# A nanobody against a bacterial DUF167 domain-containing protein

Target sequence: MLTIKVKVLTNTKEESIEQLSSGEYKIKTRSKPISGDANCSVIRIISKHFKVKERDISIKIGQRSNSKIVQIEDGIEK

Starting nanobody, numbered sequentially along the chain: DVQLQESGGGLVQAGGSLRLSCAASGSINDNFSVGWWRQAPGKEREFVARITKKGNIYLADSVKGRFTISIDSAENTLALQMNRLKPEDTAVYYCFALRSGEYWGQGTQVTVSS

Every structure and binding outcome here came from computation, with nothing measured at the bench.

## CDR2, CDR3 and CDR1 at the target surface

The first mutant carried N56->K in the nanobody's CDR2, and its predicted affinity sank below that of the starting design, our initial reference. N56 had hydrogen-bonded to the target's D74. Lysine might seem a natural partner for an aspartate, but the mutant could not be placed reliably, suggesting that the short amide's reach mattered more than charge.

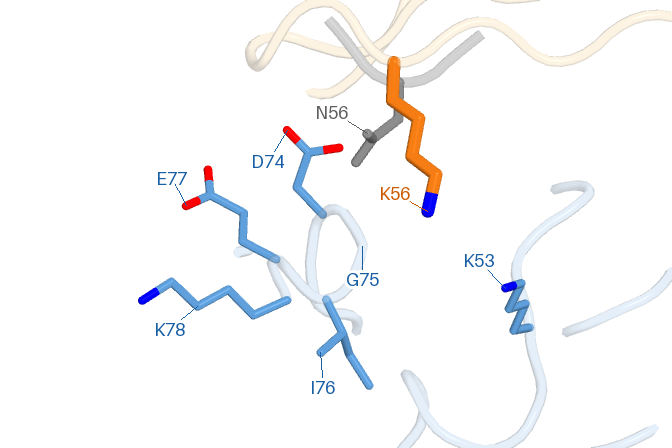
N56->K near the target's D74, G75 and E77, with the old side chain gray, the new one orange and target residues blue. These views use one predicted model apiece and draw its polar contacts as dashes; the discussion ignores those that don't recur across predictions.

For E102->K in CDR3, the predicted binding outlook was strongly negative. E102 had lain against the target's Q19, Y25, H49 and F50, hydrogen-bonding to Y25 and H49 and, through its backbone, to Q19. The complex became uncertain with lysine, whose amine cannot accept hydrogen bonds as a carboxylate does.

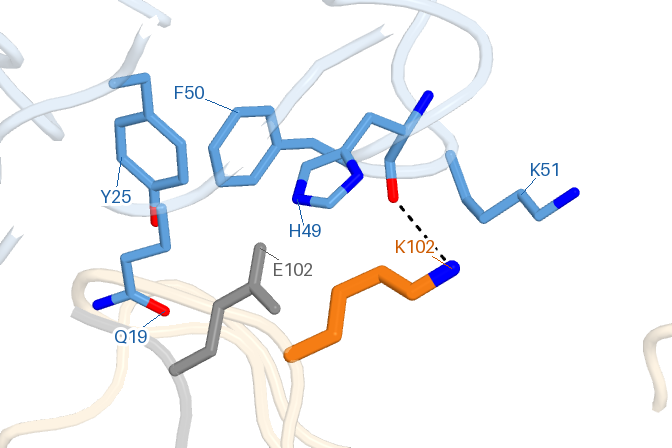
E102->K beside the target's Q19, Y25, H49 and F50.

As a result of F32->E in CDR1, a great deal of predicted affinity was lost. The ring had nestled among the target's M1, L2, V52, I72, E73 and D74. No dependable binding mode emerged, presumably because a carboxylate suits neither the hydrophobic part of that patch nor its acidic edge.

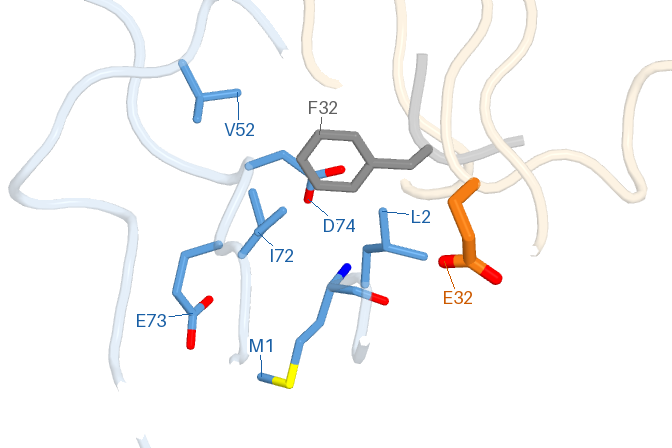
F32->E among the target's M1, L2, V52, I72, E73 and D74.

With E102->M in CDR3, modelled binding went down. Methionine could in principle cover some of the same aromatic target surface, but it is a poor replacement for glutamate's hydrogen bonds to Y25 and H49. Its pose was unresolved, so that explanation remained an inference.

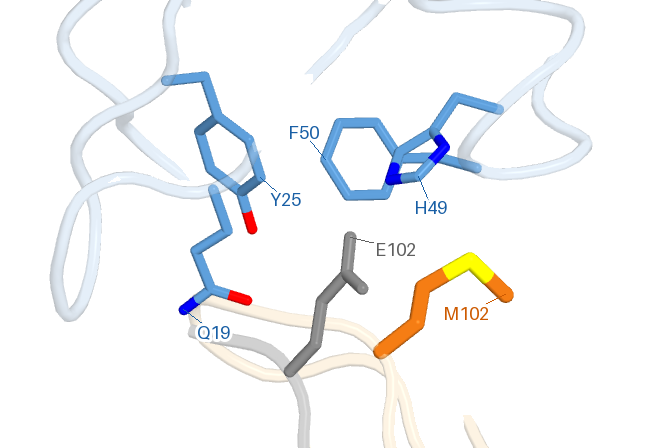
E102->M next to the target's Q19, Y25, H49 and F50.

The F32->T mutant's predicted affinity fell far below the reference, and again the complex was ill-defined. Threonine carries no charge, so repulsion could not be the whole story at this CDR1 position. The likelier common cause was losing the broad nonpolar ring against the target's L2, V52 and I72.

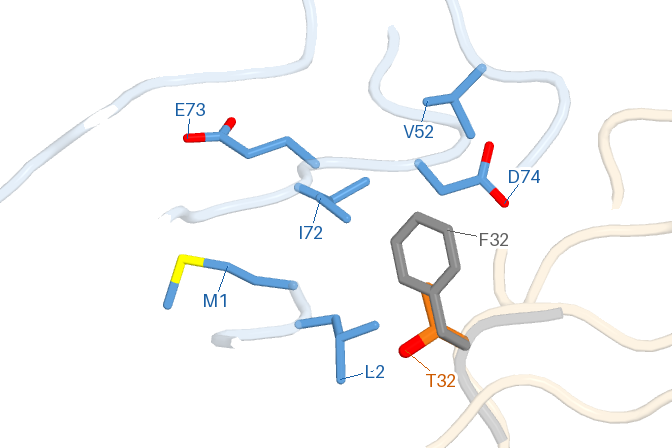
F32->T facing the target's M1, L2, V52 and I72.

For F32->Q together with K54->W in CDR2, the computed outlook was very poor. K54 had rested against the target's D74 and hydrogen-bonded to it through the backbone. There was no trustworthy pose to inspect. A polar residue at 32 could plausibly explain the drop alone, leaving the tryptophan's effect unknown.

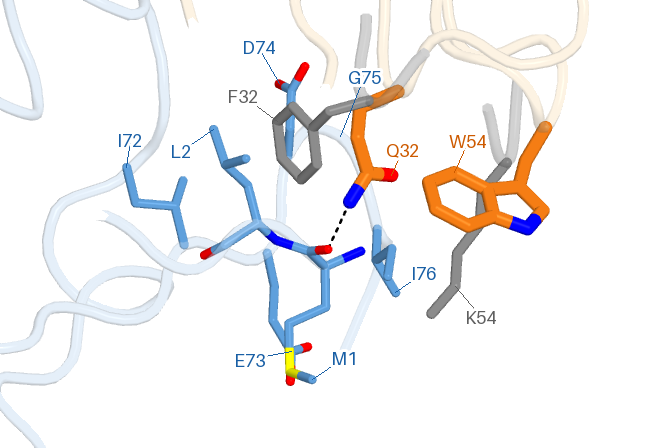
F32->Q and K54->W with the target's M1, L2, I72 and D74.

After R99->S in CDR3, predicted affinity was essentially neither gained nor lost. Both residues only grazed the target's L2, although the neighbouring binder residue S100 picked up a backbone hydrogen bond to the target's S22. The arginine apparently contributed little, and the starting design remained the reference.

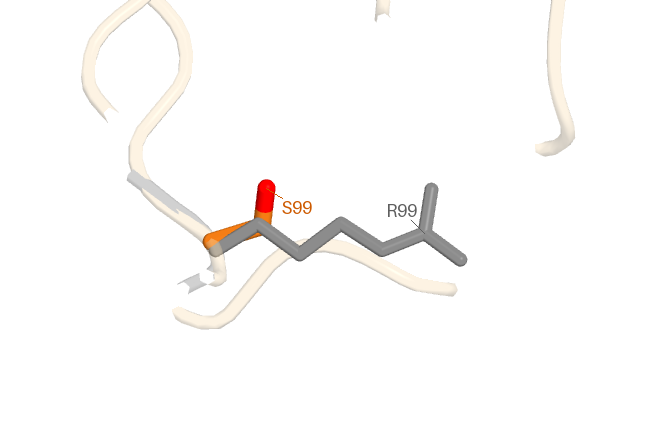
R99->S, with no target residue near enough to be drawn.

## CDR2 and the target's K51 and D74

When K54->R and Y58->K were made together in CDR2, predicted binding went up. R54 kept the lysine's contacts with the target's D74 and added a hydrogen bond to that residue's backbone, as a guanidinium with several donors is well equipped to do. K58 lay against the target's K51, as the tyrosine had. The binder's R50 also gained contact with K51 and a salt bridge to the target's E77. Neither substitution could be credited separately, and the pair went forward as the new reference.

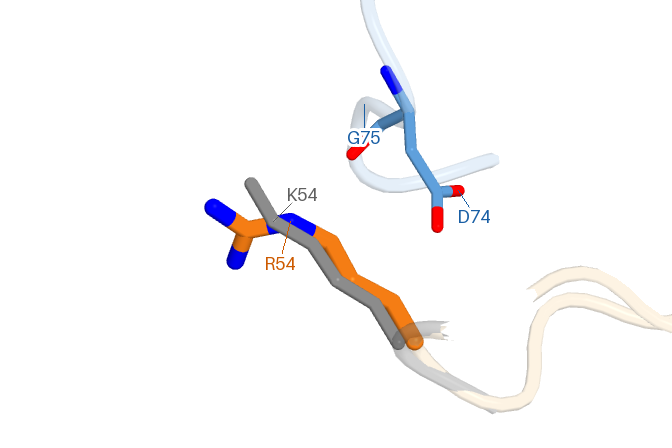
K54->R beside the target's D74 and G75.

## CDR3 and its neighbours

The mutant combining K58->L in CDR2 with S100->L and E102->Y in CDR3 rose above the reference in predicted affinity. L58 maintained contact with the target's K51. S100 had hydrogen-bonded to the target's S22 and, backbone to backbone, to G23; L100 instead leaned against both and made a backbone hydrogen bond to Y25. Y102 gave up the glutamate's bonds to the target's Q19, Y25 and H49 for one to the H49 backbone, and settled against H49 and F50.

The binder's R50 lost its newly gained contacts, and G101 lost a backbone bond to the target's S22. Better nonpolar packing may have outweighed these losses, though the contributions could not be separated. Evidently position 102 did not require a negative charge, and all three substitutions joined the reference.

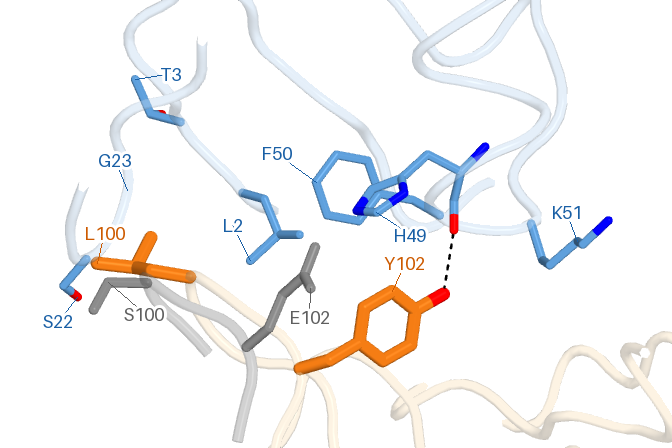
E102->Y and S100->L with the target's S22, G23, H49 and F50.

For L98->F in CDR3, the predicted outlook was sharply negative. Leucine had sat against the target's L2 and F50, and phenylalanine touched both and reached I72 as well. The binder's L100 gained a backbone pairing with the target's G23, while N56 lost contact with E77. These contacts hardly explained so large a fall; perhaps the rigid ring fitted poorly in a space suited to leucine.

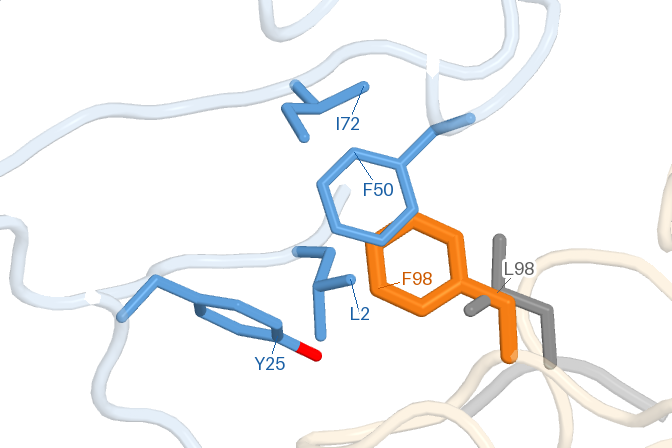
L98->F among the target's L2, Y25, F50 and I72.

As a result of I57->L in CDR2 and L98->Y in CDR3, much of the predicted affinity was lost, along with any well-defined pose. I57 had made no consistent contact with the target, whereas L98 had met its L2 and F50. Given the phenylalanine result, another aromatic ring at 98 was the stronger suspect, though I57->L was not tested alone.

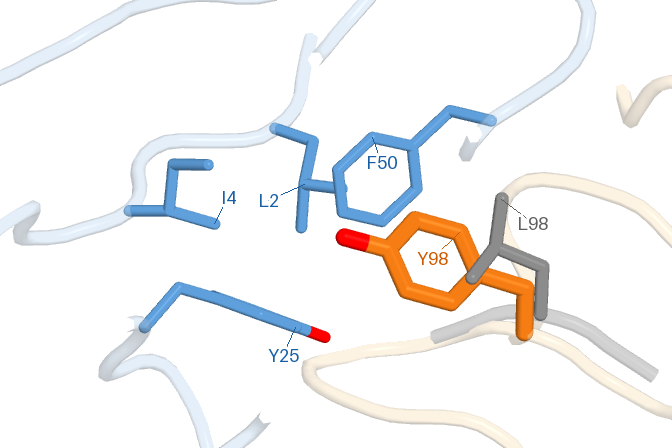
L98->Y near the target's L2, I4, Y25 and F50.

With N56->R in CDR2 and L100->I in CDR3, modelled binding went down steeply. In the reference, N56 hydrogen-bonded to the target's D74 and the G75 backbone, and touched E77; arginine merely rested against G75. I100 kept the contact with the target's S22 and the backbone bond to Y25, but lost G23. Either substitution could have hurt, although the missing hydrogen bonds at 56 echoed the earlier trouble with a long basic side chain there.

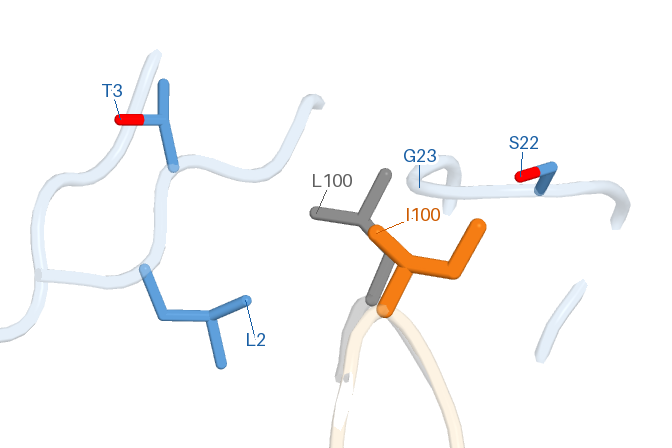
L100->I beside the target's L2, T3, S22 and G23.

The predicted affinity of the mutant with F32->A in CDR1 and L98->F and G101->W in CDR3 sank far below the reference, and its placement was unreliable. It removed the ring that had covered the target's L2, V52 and I72, and repeated a substitution at 98 already unfavourable alone. Little could therefore be learned about tryptophan at 101, where glycine had only brushed the target's Q19 and Y25.

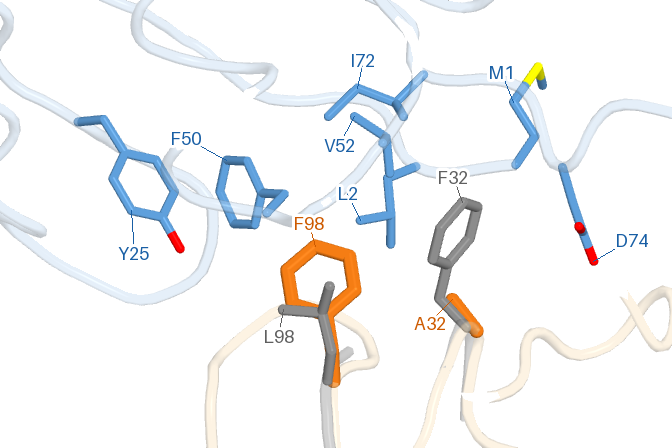
F32->A and L98->F, laid onto the earlier design's pose, with the target's L2, F50, V52 and I72.

For G101->Q alone in CDR3, the predicted binding outlook was positive. Where glycine had offered almost nothing, glutamine lay along the target's Q19 and hydrogen-bonded to both Q19 and S22. Next door, the binder's L100 gained a backbone pairing with the target's G23. An amide can both donate and accept hydrogen bonds, which probably suited this underused polar surface. This mutant became the reference.

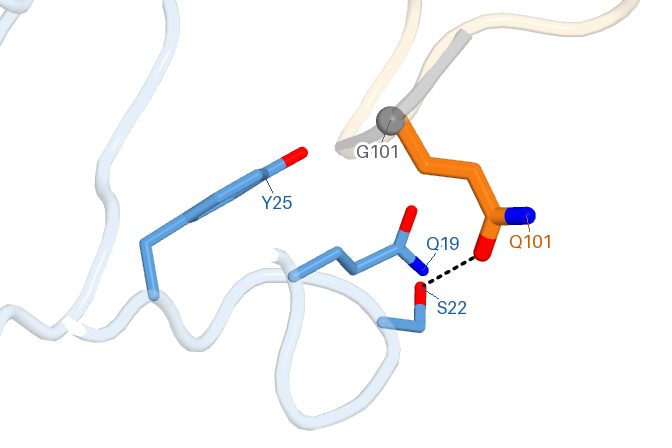
G101->Q with the target's Q19, S22 and Y25.

## CDR2 beside K51, and CDR3 beside F50

As a result of L58->I in CDR2, predicted affinity was lost. L58 by now only skimmed the target's K51, and isoleucine made similarly faint contact with the target's K51 and K53. The larger changes lay elsewhere: the binder's own K53 lost its backbone bond to D74, N56 traded a bond to the G75 backbone for one to the D74 backbone, and Q101 lost its bond to S22, while L100 gained contact with L2. The branching close to the backbone may have shifted how the nanobody sat.

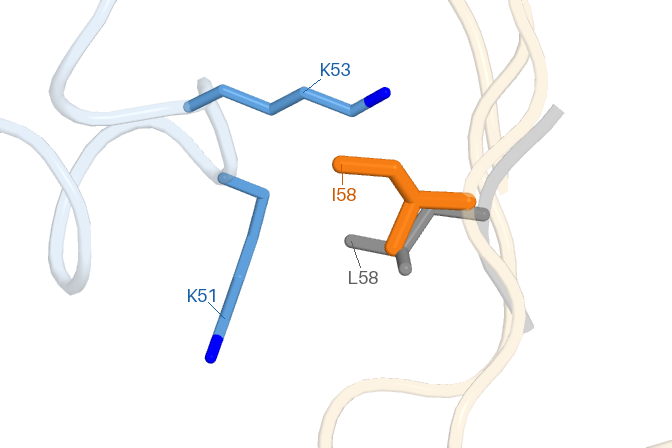
L58->I near the target's K51 and K53.

When L58->Y restored the original residue, modelled binding went down. Tyrosine made fuller contact with the target's K51, yet the binder's K53 again lost its backbone hydrogen bond to D74. Taken with the isoleucine result, this suggested that position 58 mattered more for how CDR2 met D74 than for its own contact area.

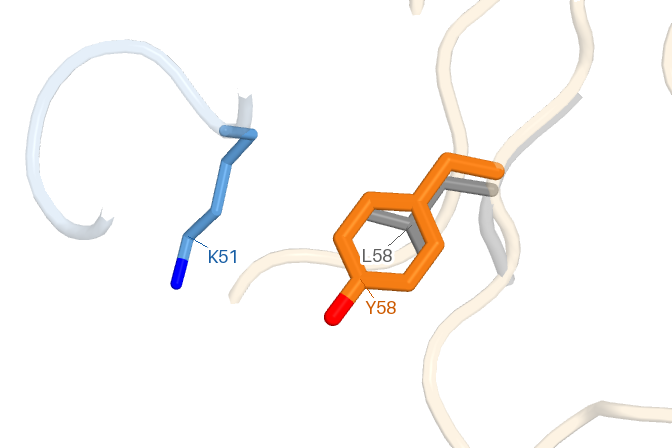
L58->Y beside the target's K51.

The mutant with I57->L in CDR2 and L98->F and Y102->F in CDR3 dropped far below the reference in predicted affinity, with no credible pose. I57 had been only marginally near the target's E77. Phenylalanine at 102 lacked the hydroxyl available for bonding to the target's H49 backbone, but L98->F, beside the target's L2 and F50, could have accounted for the fall by itself.

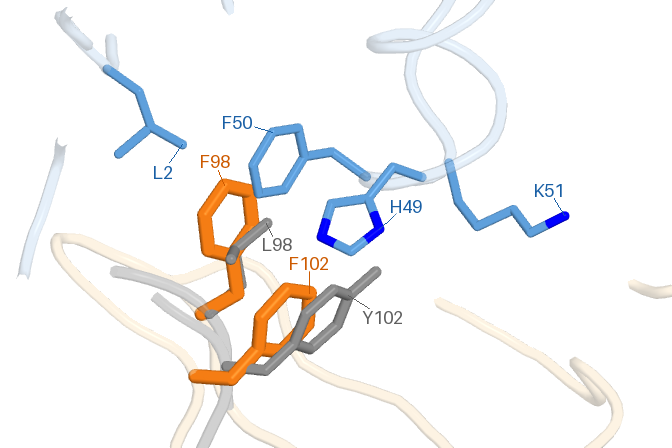
Y102->F and L98->F, laid onto the earlier design's pose, with the target's L2, H49, F50 and K51.

## The complex as a whole

The best design was the reference established by G101->Q. It differed from the start by K54->R, Y58->L, S100->L, G101->Q and E102->Y, and its predicted binding was far better, with a confidently modelled interface.

Final sequence: DVQLQESGGGLVQAGGSLRLSCAASGSINDNFSVGWWRQAPGKEREFVARITKRGNILLADSVKGRFTISIDSAENTLALQMNRLKPEDTAVYYCFALRLQYYWGQGTQVTVSS

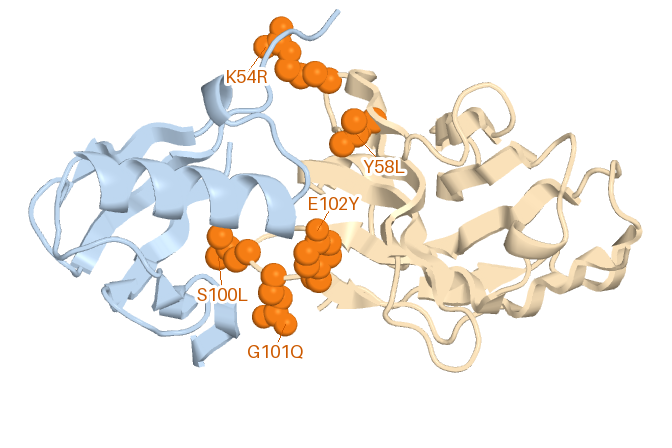
The final complex, with the target pale blue, the binder pale orange and the side chains that differ from the start as orange spheres.

## What this target wants from a binder

The predictions favored a closely fitted hydrophobic centre, with the binder's F32 against the target's M1, L2, V52 and I72, and L98 against L2 and F50. Small or polar residues at 32 and aromatic rings at 98 appeared only in mutants that fared far worse.

Around the target's D74, they favored hydrogen bonds from the binder's T52, the short amide of N56 and the backbones of K53 and R54, and disfavored long basic residues at 56. The target's K51 was held by framework residues W37 and F47 and by R50, which also paired with the target's E77 in the final model, although these binder positions were never varied. At 58, leucine was preferred to isoleucine or tyrosine.

In CDR3, the predictions favored glutamine at 101 for the target's Q19 and S22. Leucine at 100 along G23 and tyrosine at 102 against H49 and F50 were favored as part of a combined change, while lysine and methionine at 102 were residues to avoid. Extra contact alone did not ensure better predicted binding; the modelled preference was for side chains that fitted while leaving the hydrogen bonds to D74 intact.